The target is the DUF1330 domain-containing protein, and the binder is a 93-residue minibinder.

Target sequence: MTAKIPEEGIEKFNEYESHVLPLLHEHGAKMERRLQSPDRLIEIHIIWFPSSQSFENYCTDPRRNEHIYLLVESGAEIELRVMKDLK
Starting binder, the first reference: GKNSGSNGFWEIALELELDGGKFYVNVSPKMVAITTRDKNLSDYHKRVASELKKELEKAVKEEKGMEETLQVIKDFVAKYPNLKITKSILISQ

A model of the two together, with the target as the first chain:
């Protein structure tokens, strides 16, 4: 996942993350890398999921949806890529 | 890295406004959710939100793609002169 966040949306984006990122472990997922640009306006997450079903269950988790207003209000631009691990 | 079988994921997240009342729409191939932060919305606002949810549940059941589902939302919004999309996030591969 790559997020580009406008400066005025950073606090709302961080608040969104504080509610939804802790849910990852309940779906067996792991945040392998969480990277931020020096100006804090770009974040890159590398997240491992044990299956496609686990990813879908996280994406549809009602607790994630309760906080979607924070993501929308942040004005973040989000790009998602499904990747293969090339060990 | 075992998420390679989840092709075609998309998500729409919107802020809608109806006469100053705000709704948040979140829809993907597997889910429709409409939420509000305003606990004092009128019965009219609640009816409009319920009708939109039904339309989106139909679109998801019919396996519509992101663009078709977004068009369902736009067509719905056009029926109500006081309803508008004020913010949007589109997420796709």
């Amino acid at each position: 996942m790559t997020a580009k966040i406008p400066e005025e949306g950073i606090e709302k984006f961080n608040e969104y993350e504080s509610h939804v990122l802790p849910l990852l472990h309940e779906h067996g997922a792991k945040m392998e890398r969480r990277l931020q640009s020096p100006d804090r306006l770009i974040e890159i997450h590398i997240i491992w999921f044990p299956s496609s079903q686990s990813f879908e269950n996280y994406c549809t988790d009602p607790r994630r949806n309760e906080h979607i207003y924070l993501l929308v209000e942040s004005g973040a631009e989000i790009e998602l890529r499904v990747m293969k691990d090339l060990k | 890295g075992k998420n390679s079988g989840s092709n075609g994921f998309w998500e729409i997240a919107l802020e809608l406004e109806l006469d100053g009342g705000k709704f948040y729409v979140n829809v993907s191939p597997k889910m429709v959710a409409i939420t509000t932060r305003d606990k004092n919305l009128s019965d009219y606002h609640k009816r409009v939100a319920s009708e939109l949810k039904k339309e989106l549940e139909k679109a998801v059941k019919e396996e519509k793609g992101m663009e078709e589902t977004l068009q369902v939302i736009k067509d719905f919004v056009a029926k109500y002169p006081n309803l508008k999309i004020t913010k949007s996030i589109l997420i796709s591969q």

Every structure and every binding effect described here is computed, not measured, so whether any of these designs really binds is unknown.

What happens when the binder's D43, on helix 1, is lengthened by one carbon in the mutation D43E? The mutant is predicted to bind about as well as the reference, which stays as it is. Neither D43 nor E43 holds a steady contact with the target, and both side chains are acidic. A change this conservative, away from the contacts, probably has little to act on. The binder's R37 does pick up an H-bond to the target's Y69, with no visible benefit.

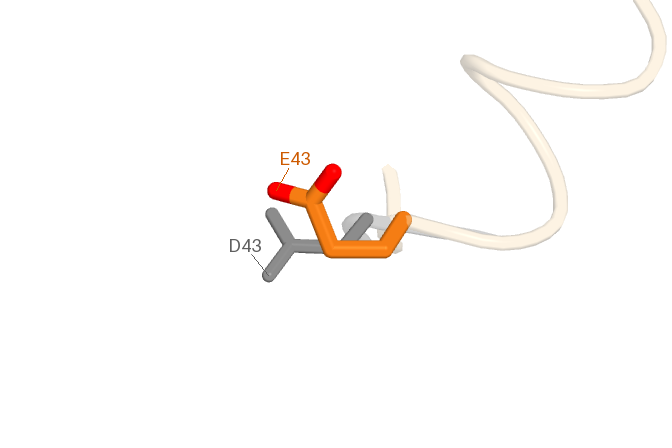
D43E in close-up, with the old side chain gray and the new one orange; target residues are blue in these views, but none is close enough to be drawn here. Each close-up shows one of several predicted models, with close polar atoms joined by dashes; the discussion ignores those that don't recur across predictions.

Does a polar side chain work in place of a greasy one at M31, on strand 3? M31Q is expected to leave affinity essentially unchanged, and the reference keeps its methionine. M31 lies against the target's T60 and N65. Q31 still rests on T60, and its side chain forms H-bonds to N65 and to the backbone of C59. The new polar contacts may simply offset the lost methionine packing.

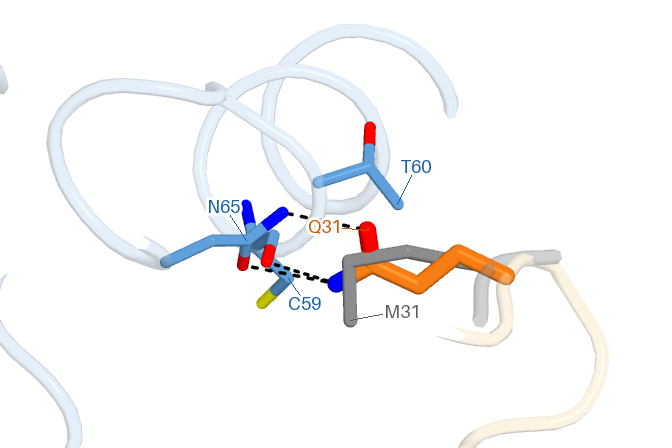
M31Q in close-up, with the target's C59, T60 and N65.

What if two loop residues change together, K30N + Q93R? This mutant is predicted to bind worse, so neither mutation is kept. In the reference, K30 lightly brushes the target's E56 and T60, while Q93 rests on V82 at the other end of the interface. The model doesn't place the mutant reliably, so its new contacts can't be read. Nor can the loss be assigned to one mutation or the other.

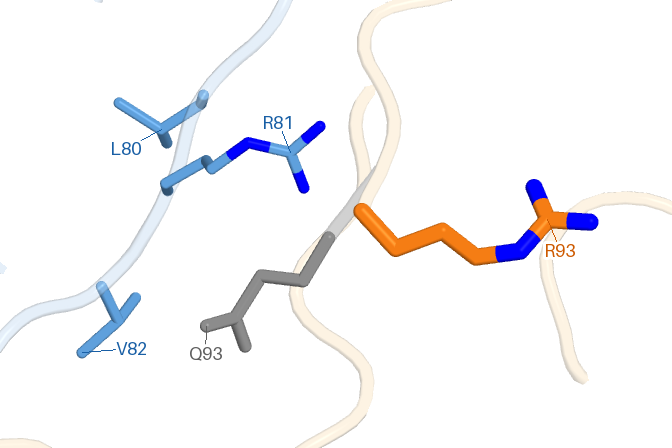
Q93R in close-up, with the target's L80, R81 and V82.

R37 sits in a loop beside the target's Y69. What does reversing its charge do, in R37E? The mutation is predicted to destabilize the complex, and arginine stays. In the reference, the long R37 side chain lies against the aromatic ring of Y69. Glutamate is shorter and negatively charged, so it is probably a poorer partner for that ring. The mutant's own placement is too uncertain to show what E37 touches instead.

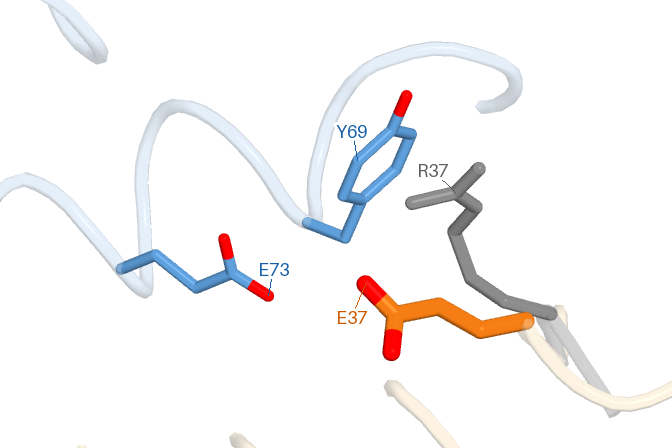
R37E in close-up, with the target's Y69 and E73.

How does the interface take S6D + Y24S, one mutation in a loop and one on strand 2? The pair is expected to reduce affinity, and the reference is unchanged. S6 makes only slight contact with the target's S52, F55, E56 and V82. Y24 does more, packing against Y69 and H-bonding to E73. Serine is too small to replace an aromatic ring, which may contribute to the loss, but the mutations aren't separated and the mutant's pose is unreliable.

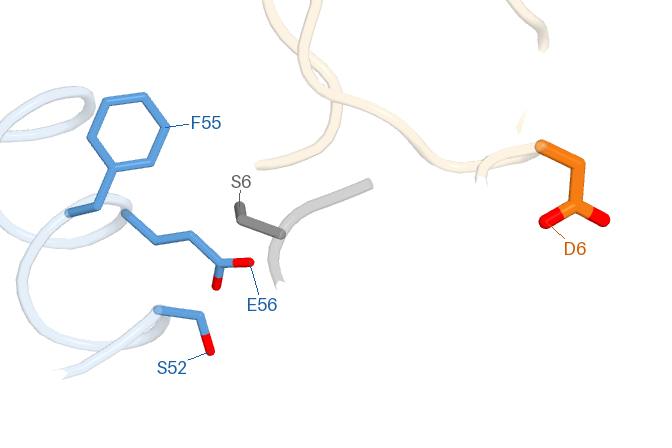
S6D, with the variant laid onto the earlier design's pose, near the target's S52, F55 and E56.

A13, on strand 1, touches the target's I68 with a single methyl group. Is there anything to gain from a larger side chain, in A13L? The mutant is predicted to bind far better, and L13 enters the reference. Leucine keeps the contact with I68 and adds one with L71. More hydrophobic surface against two greasy target residues is the likely reason. The binder's N26 loses its packing on I68, a cost that the prediction evidently absorbs.

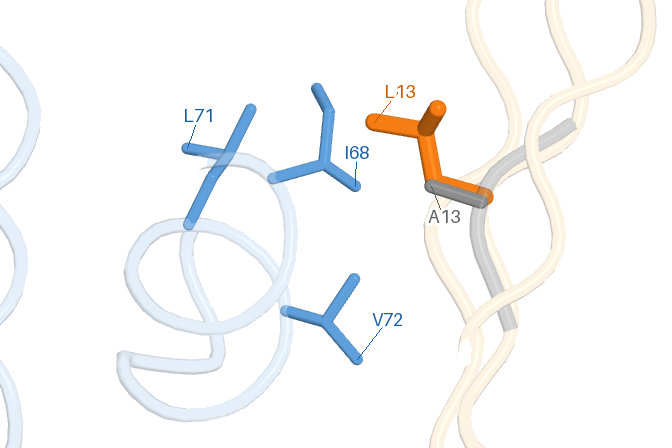
A13L in close-up, with the target's I68, L71 and V72.

With L13 in place, how does R37E fare when joined by L90M on strand 4? This mutant is predicted to bind far worse, and both mutations are dropped. R37 now packs on the target's Y69 and H-bonds to it; E37 loses both contacts and lies close to E73, another acid. Repulsion between the two negative charges plausibly contributes. Residue 90 touches I78 only lightly before and after, so its share is unclear. A new contact between the binder's Y24 and V72 doesn't rescue the pair.

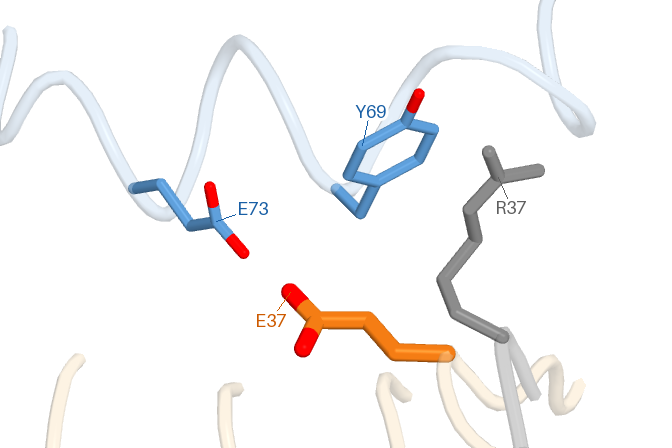
R37E in close-up, with the target's Y69 and E73.

Can an aromatic side chain stand in for the acid at position 11 of strand 1, in E11Y? The mutation is predicted to destabilize the complex strongly, so E11 remains. E11 forms a salt bridge with the target's R64. Y11 instead packs on C59 and H-bonds to its backbone, while the binder's K30 gains a salt bridge with E56. The likeliest explanation is that these new contacts don't repay the lost charge pairing at R64.

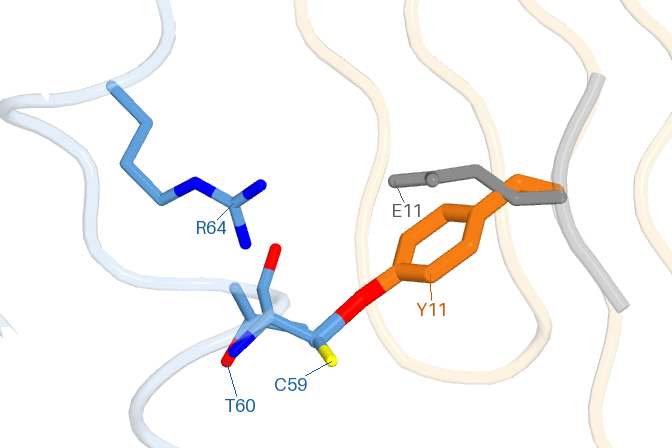
E11Y in close-up, with the target's C59, T60 and R64.

Would a charged residue be tolerated at position 90 of strand 4, in L90K? The mutant is predicted to bind worse, and leucine is retained. The contacts don't explain why: leucine and lysine alike just graze the target's I78. The binder's G1 even gains an H-bond between its backbone and that of H45.

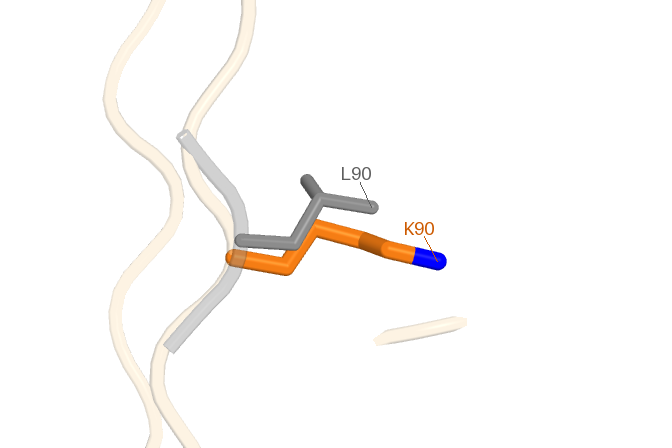
L90K in close-up; no target residue is close enough to be drawn.

What if two neighbors on the same side of the binder both become asparagine, in T35N + R37N? Together they are expected to reduce affinity, and neither is carried forward. On strand 3, N35 turns a faint contact with the target's N65 into an H-bond to its backbone. In the loop, N37 loses arginine's packing and H-bond with Y69, leaving only light touches on Y69 and E73. Asparagine is much shorter than arginine, so that loss may outweigh the gain, although the pair doesn't prove it.

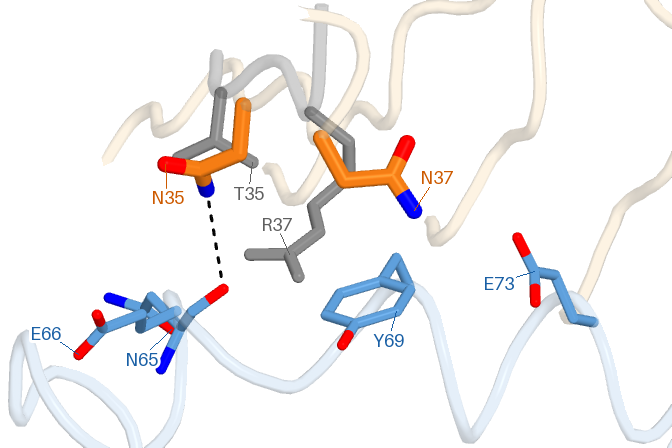
T35N and R37N in close-up, with the target's N65, E66, Y69 and E73.

S28, on strand 2, has no steady contact with the target. Does a slightly longer polar side chain find one, in S28N? The mutation is predicted to stabilize the complex, and N28 joins L13 in the reference. The N28 side chain H-bonds to the backbone of the target's C59. Its extra reach is a plausible reason for the improvement. Elsewhere, the binder's S4 now packs on F49, and N26 recovers its contact with I68.

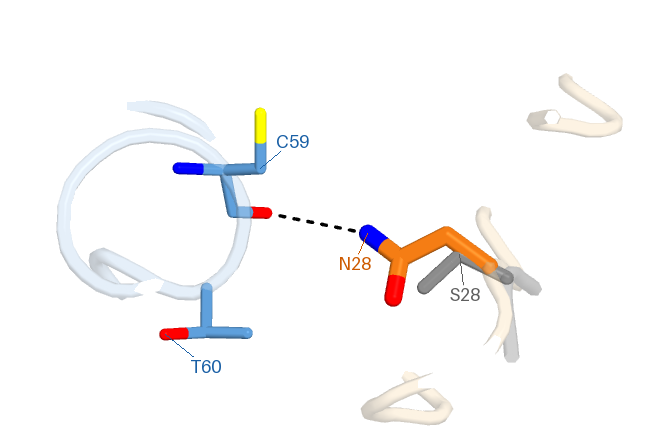
S28N in close-up, with the target's C59 and T60.

On strand 1, E15 lies near the target's E73, acid facing acid. What follows from L14M + E15K? This mutant is predicted to bind better, and both mutations enter the reference. K15 packs on E73 and forms a salt bridge with it. The binder's K87 also gains a salt bridge with E73 and an H-bond to its backbone. Replacing repulsion with attraction is a reasonable explanation, but L14M came along too. Residue 14 only skims V72 before and after, and its effect isn't isolated.

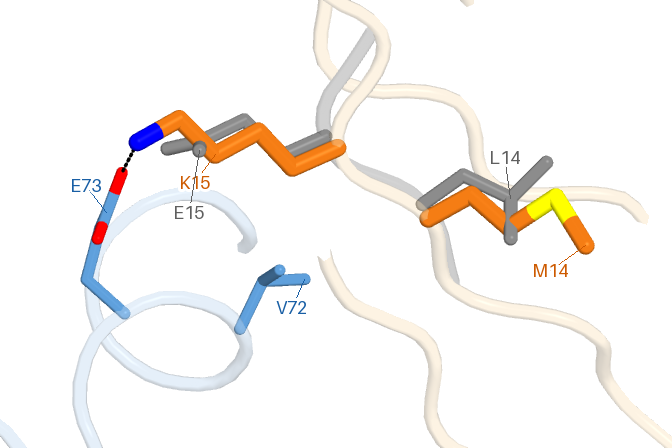
L14M and E15K in close-up, with the target's V72 and E73.

Can leucine serve at both position 11 and position 31, in E11L + M31L? The pair is predicted to bind worse, so E11 and M31 stay. L11 has no steady target contact, where E11 had its salt bridge with R64. L31 touches T60 and N65 more weakly than methionine did. Nearby, N28 loses its H-bond to the backbone of C59, and F9 trades L80 for E56. Losing the charge pair at R64 probably hurts, but the separate contributions remain unknown.

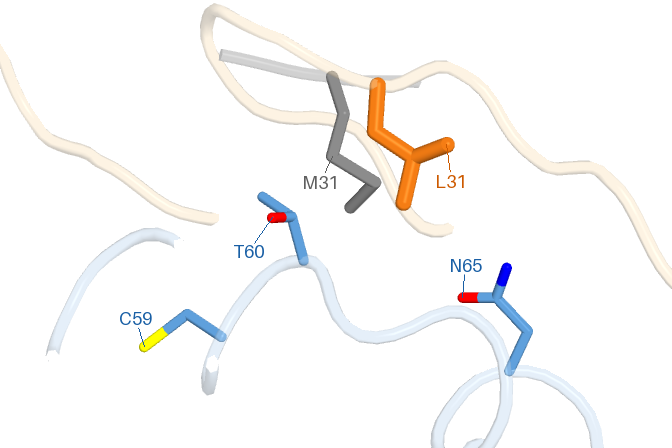
M31L in close-up, with the target's C59, T60 and N65.

How much depends on the exact side chains at positions 2 and 15, in K2R + K15I? The mutant is expected to have reduced affinity, and both lysines are kept. K2, in a loop, has backbone H-bonds with the target's H45 and I47 and packs on M83; R2 keeps only loose contacts in that region. I15 packs on V72 and E73 but can't form the salt bridge that K15 made. That missing charge pair may matter, even though the binder's K22 gains one with E73. The two mutations can't be told apart.

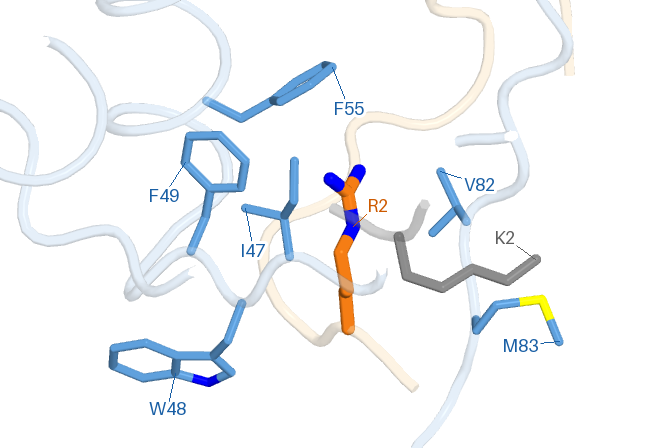
K2R, with the old binder laid onto the new pose, near the target's I47, W48, F49, F55, V82 and M83.

What do G1N + F9P do to the loop at the start of the binder? They are predicted to destabilize the complex, and the reference holds. G1's backbone H-bonds with M1 and H45 of the target disappear. F9 packs on F55, C59 and L80, whereas P9 only just reaches L80. Proline is smaller and lacks the aromatic ring, a likely handicap among these residues. The whole pose also shifts, so the loss can't be pinned on one mutation.

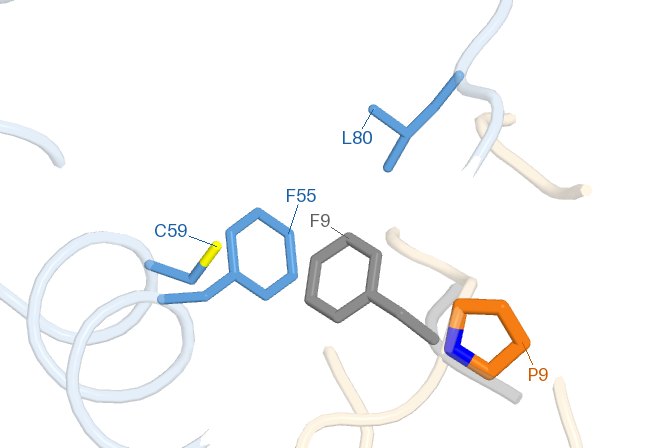
F9P in close-up, with the target's F55, C59 and L80.

Are two added tyrosines useful, one in the first loop and one on strand 4, in G1Y + K87Y? This mutant is predicted to bind far worse, and neither tyrosine is adopted. Y1 does pack on the target's F49, F55 and L80, but G1's backbone H-bonds with M1 and H45 are gone. Y87 moves to G75, giving up K87's packing on V72 and its salt bridge with E73. Tyrosine can't replace lysine's positive charge, which may be part of the problem; the pair leaves the balance open.

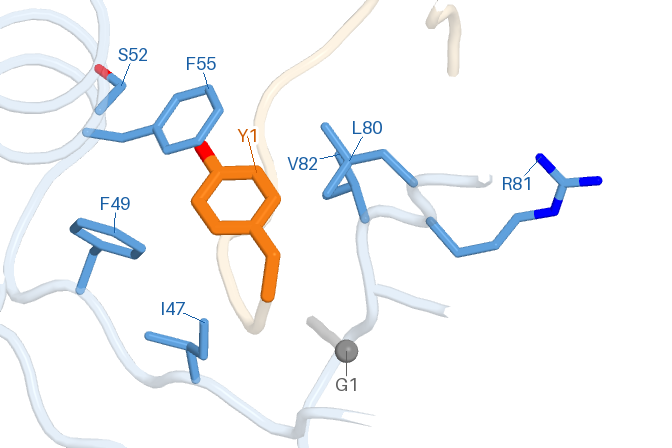
G1Y, with the old binder laid onto the new pose, near the target's I47, F49, S52, F55, L80, R81 and V82.

I89, on strand 4, packs on the target's L71 and I78. Can a small polar residue take its place, in I89S? The mutation is expected to reduce affinity, and isoleucine stays. S89 H-bonds to the backbone of A76, and the binder's S92 gains a backbone H-bond with L80. Even so, serine offers little hydrophobic surface to L71 and I78, which probably accounts for the loss.

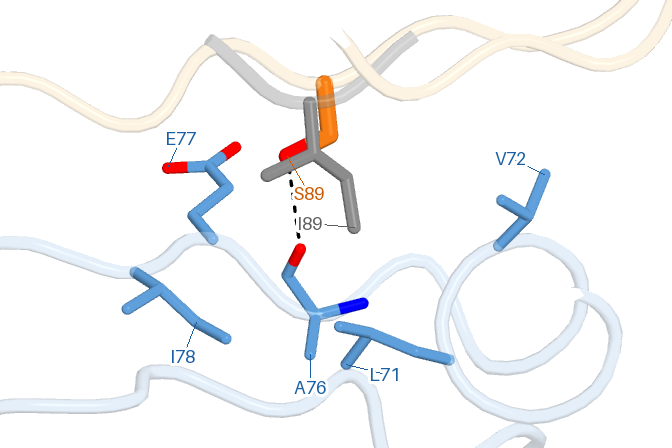
I89S in close-up, with the target's L71, V72, A76, E77 and I78.

The best design overall is therefore the reference carrying A13L + S28N + L14M + E15K, predicted to bind far better than the starting binder.

Best design: GKNSGSNGFWEILMKLELDGGKFYVNVNPKMVAITTRDKNLSDYHKRVASELKKELEKAVKEEKGMEETLQVIKDFVAKYPNLKITKSILISQ

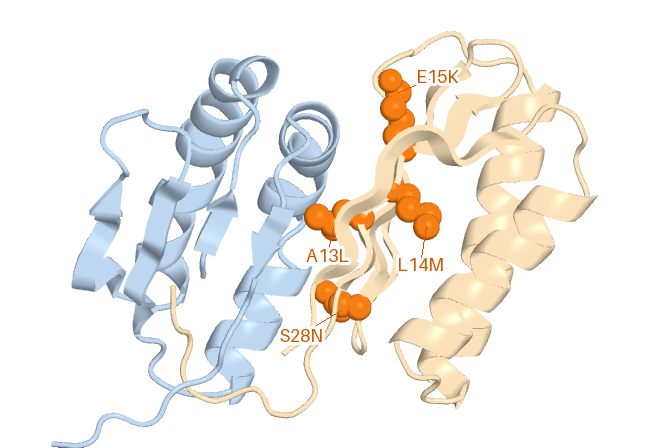
The whole complex, with the target pale blue, the binder pale orange, and the side chains that differ from the start shown as orange spheres.

What does this target want from a binder? The predictions favor hydrophobic side chains facing its greasy patch: leucine at position 13, against I68 and L71, and isoleucine at 89, against L71 and I78. Both preferences come from mutations tested alone. F9 and Y24 also appear to suit their aromatic or greasy surroundings, but they were changed only alongside other residues.

Charge should complement the target. An acid at position 11 suits R64: tyrosine there is predicted to be far worse, and leucine also loses, though only as part of a pair. Around E73, positive side chains look favorable at 15 and 87, with the doubt that both were tested only in pairs. R37 is better supported, because R37E is predicted to hurt even alone; its main partner is Y69, and an acid there can also end up near E73.

Polar reach helps where it meets exposed backbone, as N28 does at C59. Yet a new H-bond is no guarantee: those gained by Y11 and S89 come with predicted losses. Position 31 accepts glutamine in place of methionine, and D43E changes little. L90 is best left alone, since lysine is predicted to be worse there for reasons the contacts don't show.

The predictions therefore advise against placing acids near E73, removing E11's partnership with R64, or trading hydrophobic packing at 89 for a single H-bond. The backbone contacts of G1 and K2 with the target's edge also seem worth preserving, though no mutation isolates their value.